# Nanobody design against a PqqD family protein

The target is a PqqD family protein from Bacteroidota.

Target sequence: MADLKSVPLQSPSVVTRKTGNEYILVPVTDNIADMNSVYTLNETGAFLWELIDGENNIEDMIEALIREYDIDEANATTDVFEFISEMHKYLIINE

Starting nanobody (numbered sequentially along the chain): QVQLQESGGGLVMTGGSLRLSCAVSGRTISDLVMAWFRQAPGKEREFVSGMLANVGITYSADSVKDRFTISRDKTKNTVYLQMNSLKPEDTAVYYCAAIESMIKRISTDENDYDYWGQGTQVTVSS

In silico complex, binder last:
């Protein structure tokens, strides 16, 4: 589980396509897309995904979520940690 | 708050067709991973077909992929399972299930699903 100072980075092995406000993420292994492991992000997930740039740490992402959606810190913290945990589980981000 | 209600089950002859419906309330299906599972008597519940309803991406179990098609109607907030070329082996209670998550993927693991309908019986006779 990441801590507040961790700086996540989008995996180079994931191809993304953004259509409107929706992201489609497809893992690629040996230049072959794994179409059985296709992911999409809701609006909040897309917002967080764009923050995963190798510069923002988890605390930065929580603060951004609070500012963007005007939600309390406890809920924002839960959402960010849950999001990061699932992204690690699916190997979509690196630490 | 998310509620799922299946309908459309019944008795059908081998080779026949049925369309199941899953009406969803409490959330738009575009925010959910939607799936159908089934449980035959004396067997474990198994994945049938699933959908990322926002983008229309689907995945079906090998045993049904040539005969069953999952689809949706966003205006009715409803997901369907069109079942063709039915066999006695398809006899089961069919369940609609959903995952609510910021990151969505179709999962074949029933334990990943947060919300479940009560099920609708499908019986395929000889």
């Amino acid at each position: 589980m990441a801590d507040l100072k961790s700086v996540p980075l989008q995996s180079p092995s994931v191809v993304t396509r953004k259509t409107g406000n929706e992201y489609i993420l497809v893992p690629v292994t040996d230049n072959i897309a794994d179409m059985n492991s296709v992911y999409t992000l809701n609006e909040t997930g897309a917002f967080l995904w764009e923050l995963i740039d190798g510069e923002n740490n988890i605390e930065d992402m929580i603060e951004a979520l609070i500012r963007e959606y005007d939600i309390d810190e406890a809920n924002a913290t839960t959402d960010v940690f849950e999001f990061i945990s699932e992204m690690h589980k699916y190997l979509i981000i690196n630490e | 708050q998310v509620q799922l209600q299946e309908s459309g089950g019944g008795l059908v002859m081998t080779g026949g067709s049925l369309r199941l419906s899953c009406a969803v309330s409490g959330r738009t299906i575009s925010d959910l991973v939607m799936a159908w599972f089934r449980q035959a008597p004396g067997k474990e519940r198994e994945f049938v077909s699933g959908m990322l309803a926002n983008v229309g991406i689907t995945y079906s179990a090998d045993s049904v992929k040539d005969r069953f098609t999952i689809s949706r109607d966003k205006t009715k907030n409803t997901v369907y399972l069109q079942m063709n070329s039915l066999k006695p082996e398809d006899t089961a209670v069919y369940y609609c299930a959903a995952i609510e998550s910021m990151i969505k993927r179709i999962s074949t693991d029933e334990n990943d699903y947060d919300y479940w309908g009560q099920g609708t019986q499908v019986t395929v006779s000889s």

All complexes here are computer models, and the binding outcomes drawn from them are predictions rather than measurements.

Round 1. M102F and I103R change two neighbours in CDR3. Met102 shares a backbone hydrogen bond with target Asn42 and touches Thr44, Asp79 and Phe83, while Ile103 sits among target Tyr39, Leu41, Glu86, Met87 and Tyr90. The pair is predicted to diminish binding, so the starting design remains the parent sequence. The variant has no reliable placement. A charge in a largely hydrophobic pocket is a plausible cause, but the two mutations cannot be separated.

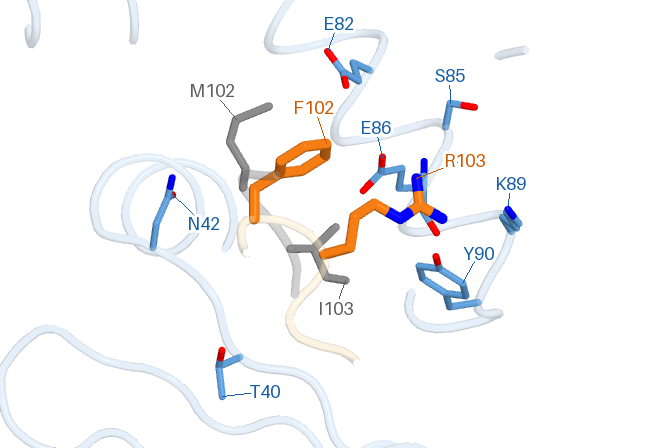
M102F and I103R overlaid on the parent's pose, with old side chains gray, new ones orange and target residues, including Asn42, Glu86 and Tyr90, blue. Each close-up shows one of several predicted models, with close polar atoms joined by dashes; only those that persist from model to model count as bonds in the text.

Round 2. V55T puts a hydroxyl in place of a methyl on CDR2 Val55, which rests against target Ile24 and Thr40. The modelled interaction gets weaker, and valine stays. The docking is uncertain, but a polar group probably suits the surface of Ile24 less well.

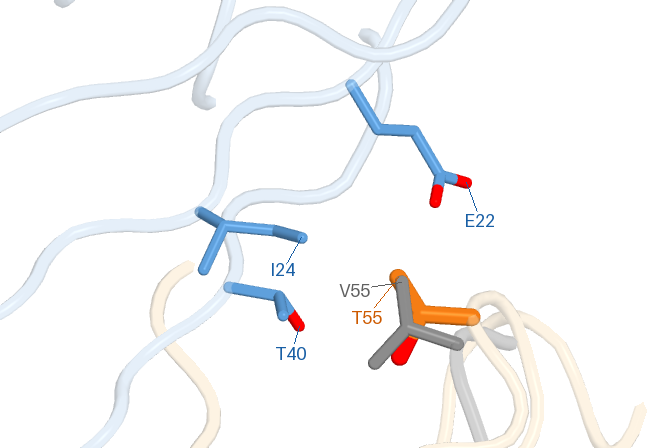
V55T beside target Glu22, Ile24 and Thr40.

Round 3. L52F and R105K are tried together. CDR2 Leu52 grazes target Val38 and Thr40, while CDR3 Arg105 lies against target Tyr39 and Tyr90 and hydrogen-bonds to the latter. Predicted binding diminishes, and neither mutation is kept. No dependable complex emerges. Lysine may miss the flat guanidinium group that suits aromatic rings, though Phe52 could also contribute.

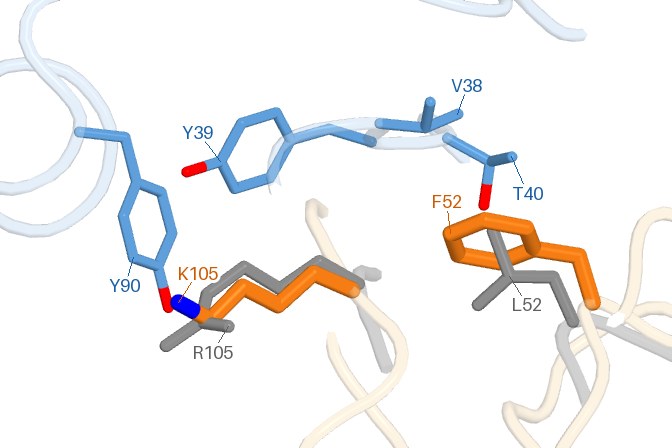
L52F and R105K with target Val38, Tyr39, Thr40 and Tyr90.

Round 4. R105P alone replaces the arginine that meets target Tyr39 and Tyr90. This weakens the modelled interaction, so the parent sequence stands. The new contacts cannot be assigned, but proline lacks arginine's reach and hydrogen-bond donors and may also distort the loop.

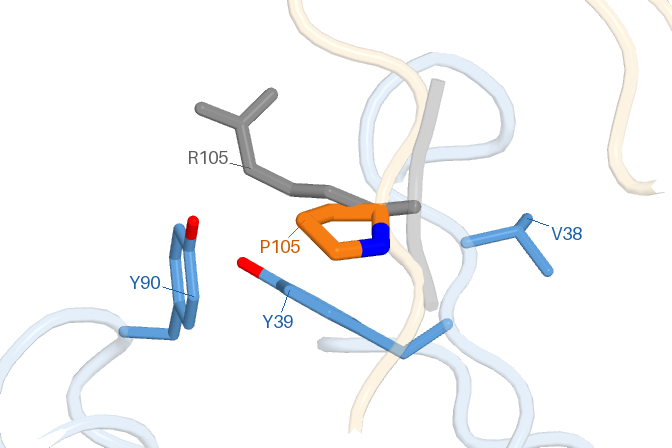
R105P near target Val38, Tyr39 and Tyr90.

Round 5. Y59H accompanies K104Q. CDR2 Tyr59 only brushes target Asn36, whereas CDR3 Lys104 lies against target Thr40 and pairs with its backbone. The modelled interaction gets much stronger, and this variant becomes the parent sequence. His59 has no lasting contact, and Gln104 keeps the lysine's contacts. Binder Leu52 settles onto Thr40, and binder Asn54 exchanges its contact with target Glu22 for a hydrogen bond to the Leu41 backbone. CDR2 may be better seated, though neither mutation can be credited alone.

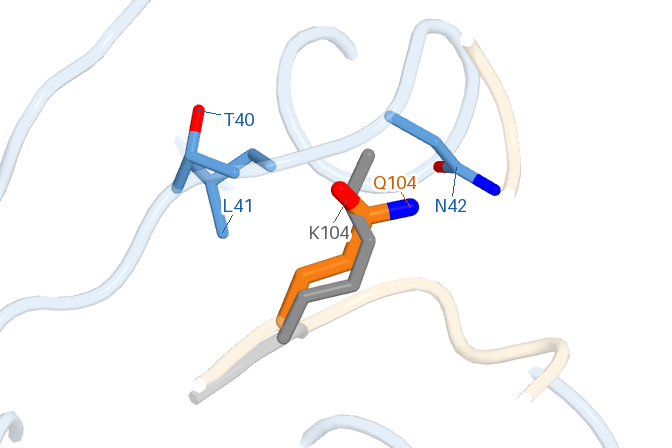
K104Q with target Thr40, Leu41 and Asn42.

Round 6. M102H and R105I replace the methionine lying along target Asn42, Thr44, Gly45, Asp79 and Phe83, and the arginine on target Tyr39 and Tyr90. They are predicted to diminish binding sharply and are dropped. The binder cannot be placed with confidence. Histidine may fit poorly where flexible, nonpolar methionine lies, or isoleucine may be too short for the tyrosines.

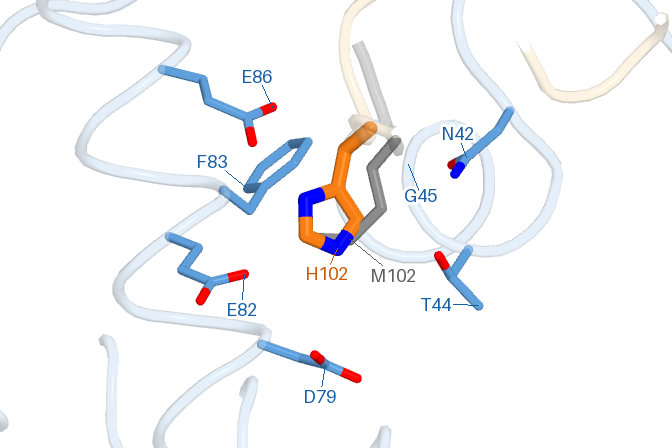
M102H among target Asn42, Thr44, Gly45, Asp79 and Phe83.

Round 7. L52F and I57R alter CDR2, where Leu52 touches target Thr40 and Ile57 touches target Ile24. The modelled interaction is essentially unchanged, and the parent sequence is retained. Phe52 spreads across target Val38, Tyr39 and Thr40, while Arg57 meets Val38 instead of Ile24. Both may be tolerated, or a gain at one position may offset a loss at the other.

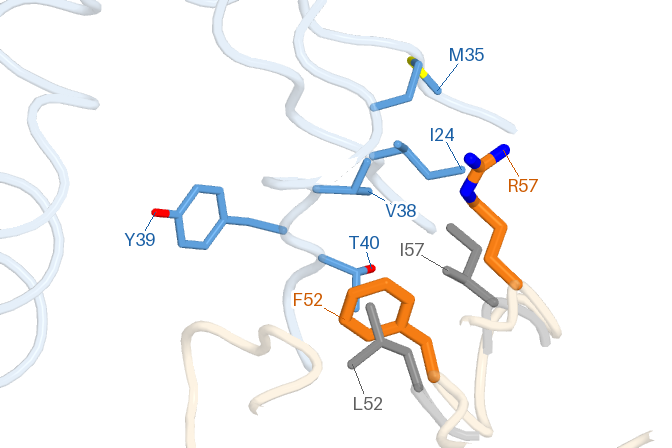
L52F and I57R with target Ile24, Val38, Tyr39 and Thr40.

Round 8. D31L and I57Y change CDR1 Asp31, in marginal contact with target Asn42, and Ile57, which leans on target Ile24. The modelled interaction gets much weaker, and both are discarded. With no trustworthy pose, the cause is unclear; losing a polar partner for Asn42 and crowding by the tyrosine ring are both possible.

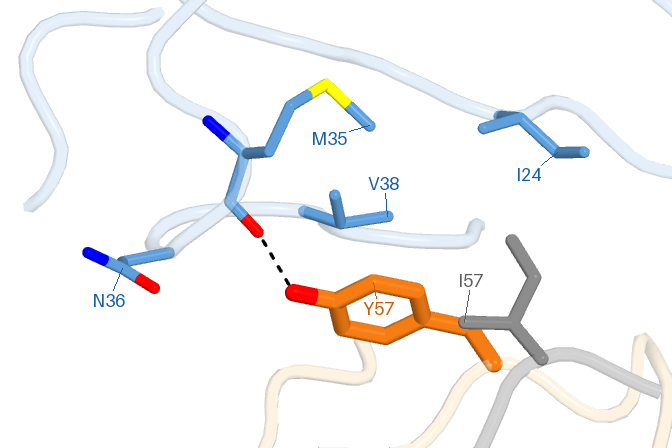
I57Y near target Ile24, Met35, Asn36 and Val38.

Round 9. I103L moves the branch point of the side chain enclosed by target Tyr39, Leu41, Phe83, Glu86, Met87 and Tyr90. It is predicted to boost binding and joins the parent sequence. Leu103 gives up Phe83, reaches target Ile92 and keeps the other contacts. Since the two side chains are similarly hydrophobic, a better match of shape is the likely reason.

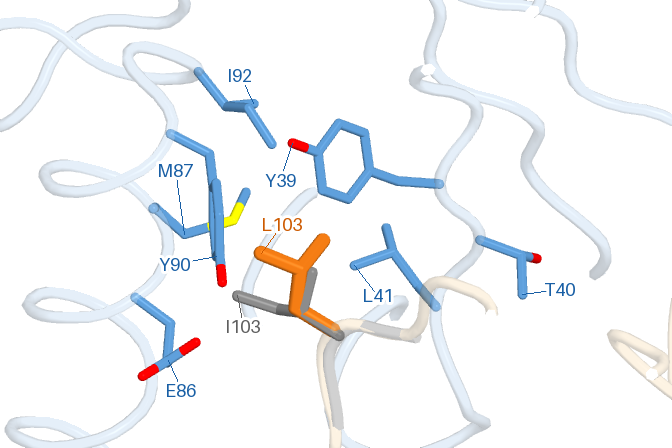
I103L among target Tyr39, Leu41, Met87, Tyr90 and Ile92.

Round 10. M102A shortens the residue spanning target Asn42, Thr44, Gly45, Asp79 and Phe83. The result is a weaker modelled interaction, so methionine remains. Ala102 retains the backbone hydrogen bond to Asn42 but otherwise touches only Phe83. The long side chain apparently contributes by filling the space between the target's helices.

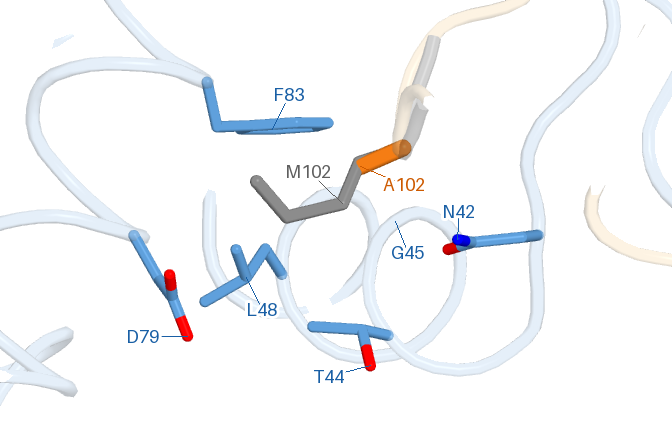
M102A with target Asn42, Thr44, Gly45, Asp79 and Phe83.

Round 11. N54Q comes with I106K. Asn54 hydrogen-bonds to the backbone of target Leu41, and CDR3 Ile106 has no consistent contact. Together they strengthen the modelled interaction and are carried forward. Gln54 rests on target Asn42, and Lys106 skims target Met35 and Asn36. Hydrogen bonds appear from binder Asp31 to Asn42 and from binder Gln104 to target Thr40, while binder Leu52 leaves Thr40. These bonds may explain the gain, but which mutation is responsible is unresolved.

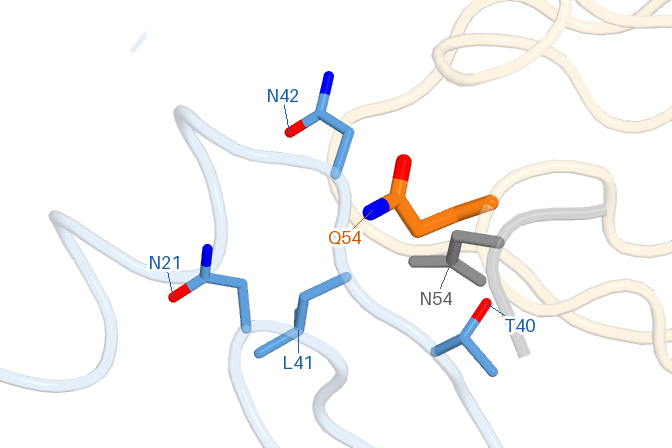
N54Q beside target Asn21, Thr40, Leu41 and Asn42.

Round 12. Q54M replaces the glutamine resting on target Asn42 with a nonpolar residue of similar length. Predicted binding gets a boost, and Met54 enters the parent sequence. It contacts both Leu41 and Asn42 of the target, and binder Leu52 returns to target Thr40. This spot seems to reward flexible packing more than an amide group.

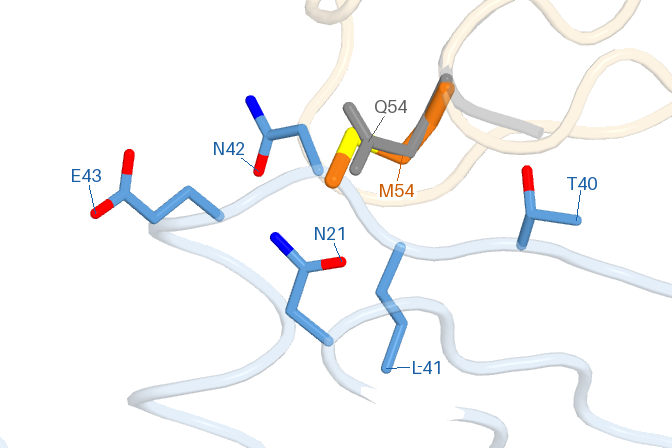
Q54M with target Thr40, Leu41, Asn42 and Glu43.

Round 13. L52Y introduces a phenol ring where Leu52 meets target Thr40. The modelled interaction becomes far weaker, and leucine is kept. Tyr52 touches target Val38 and Thr40 and hydrogen-bonds to the Val38 backbone, but binder Met54 loses target Leu41 and Asn42, and binder Val55 loses target Ile24. Since phenylalanine is tolerated alongside I57R, accommodating the hydroxyl may be what displaces the rest of CDR2.

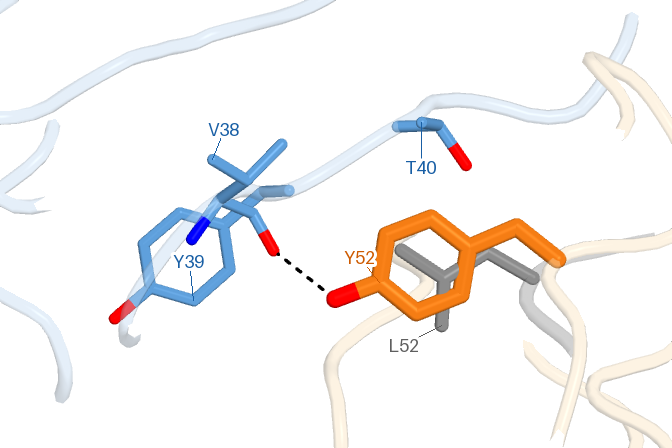
L52Y against target Val38, Tyr39 and Thr40.

Round 14. Q104I changes the glutamine that engages target Thr40 through packing, backbone pairing and a further hydrogen bond. It is predicted to diminish binding greatly and is not adopted. Ile104 keeps only the backbone pairing. Binder Asp31 and Met54 both lose target Asn42, and Met54 shifts from target Leu41 to Glu22, although binder Lys106 gains a bond to the target Asn36 backbone. A branched, nonpolar residue probably cannot support the polar network around Thr40 and Asn42.

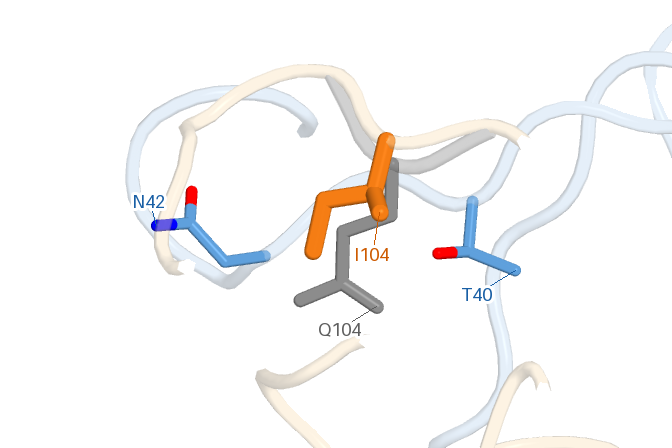
Q104I near target Thr40 and Asn42.

Round 15. V55Y enlarges the valine nestled among target Glu22, Ile24 and Thr40. The modelled interaction weakens, leaving the parent sequence as it is. Tyr55 trades Ile24 for target Tyr23, bonding to its backbone, and binder Lys106 bonds to the target Asn36 backbone. However, binder Leu52, Met54 and Ile57 lose target Thr40, Leu41 and Ile24, respectively, suggesting that the ring pushes its neighbours away.

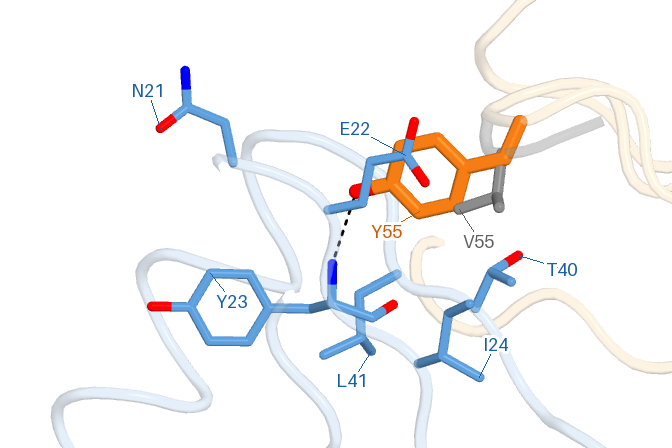
V55Y with target Glu22, Tyr23, Ile24 and Thr40.

Round 16. R105V substitutes a small hydrophobic residue for the arginine that contacts target Tyr39 and hydrogen-bonds to Tyr90. Predicted binding diminishes steeply, so arginine stays. Val105 still touches both tyrosines but makes no hydrogen bond, and binder Met54 and Ile57 lose target Leu41 and Ile24, respectively. Nonpolar contact alone appears insufficient here.

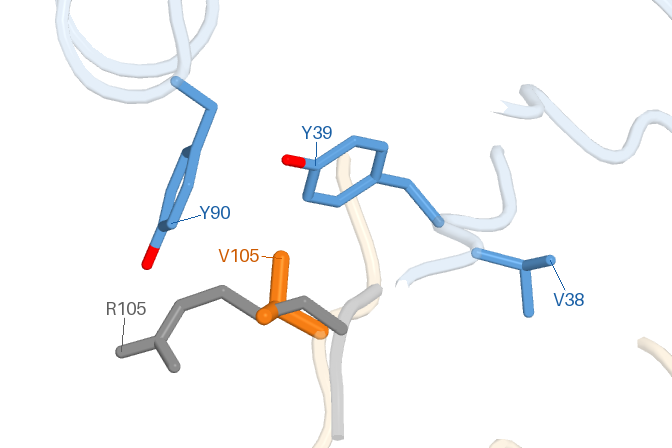
R105V beside target Val38, Tyr39 and Tyr90.

Round 17. V55I adds one carbon to the side chain touching target Glu22, Ile24 and Thr40. A much weaker modelled interaction follows, and the mutation is dropped. Ile55 keeps the same partners, yet binder Asp31 loses its bond to target Asn42, and binder Leu52 and Ile57 come away from Thr40 and Ile24. The site may be too tight for extra bulk, though the contacts do not explain why isoleucine costs more than tyrosine.

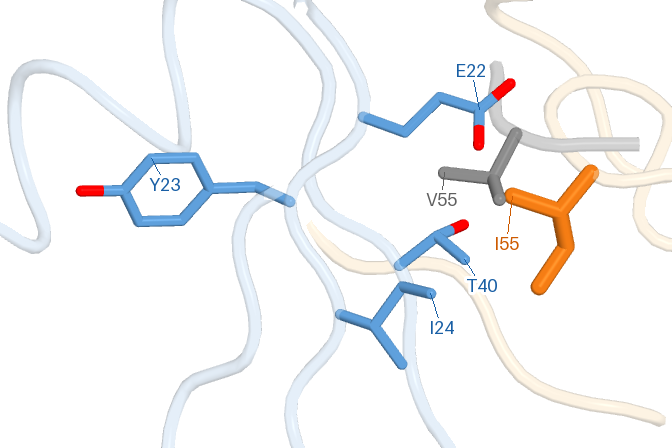
V55I among target Glu22, Tyr23, Ile24 and Thr40.

The best design is the parent sequence from round 12, carrying N54M, Y59H, I103L, K104Q and I106K. Its interface is modelled with confidence, and its predicted interaction is far stronger than the starting nanobody's.

Final sequence: QVQLQESGGGLVMTGGSLRLSCAVSGRTISDLVMAWFRQAPGKEREFVSGMLAMVGITHSADSVKDRFTISRDKTKNTVYLQMNSLKPEDTAVYYCAAIESMLQRKSTDENDYDYWGQGTQVTVSS

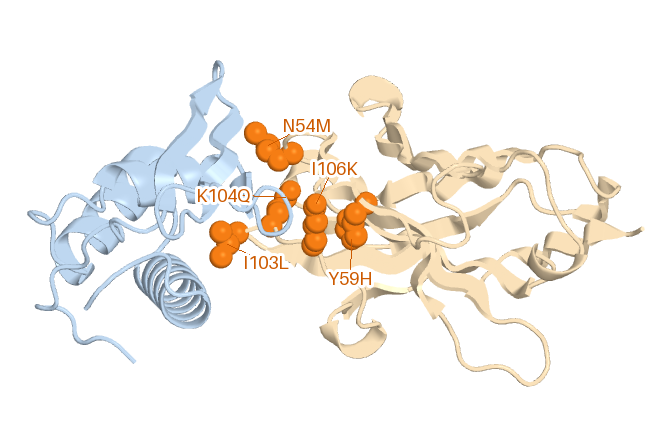
The final complex, with the target pale blue, the binder pale orange and side chains that differ from the start as orange spheres.

The predictions favor a CDR3 that pairs its backbone with target Thr40 and Asn42. Along it, they prefer a long, flexible methionine at 102, leucine at 103 for the hydrophobic pocket, a hydrogen-bonding glutamine at 104, and arginine at 105 against target Tyr39 and Tyr90. In CDR2 they favor closely fitted nonpolar residues: Leu52 on target Thr40, Met54 on target Leu41 and Asn42, and Val55 and Ile57 on target Ile24. Binder Asp31 adds a hydrogen bond to Asn42, while the separate value of binder His59 and Lys106 is untested.

The models argue against shortening Met102, placing isoleucine at 104, replacing Arg105, placing tyrosine at 52, or making Val55 larger or more polar. A new hydrogen bond at one position is not expected to help if neighbouring residues lose their hold on the target.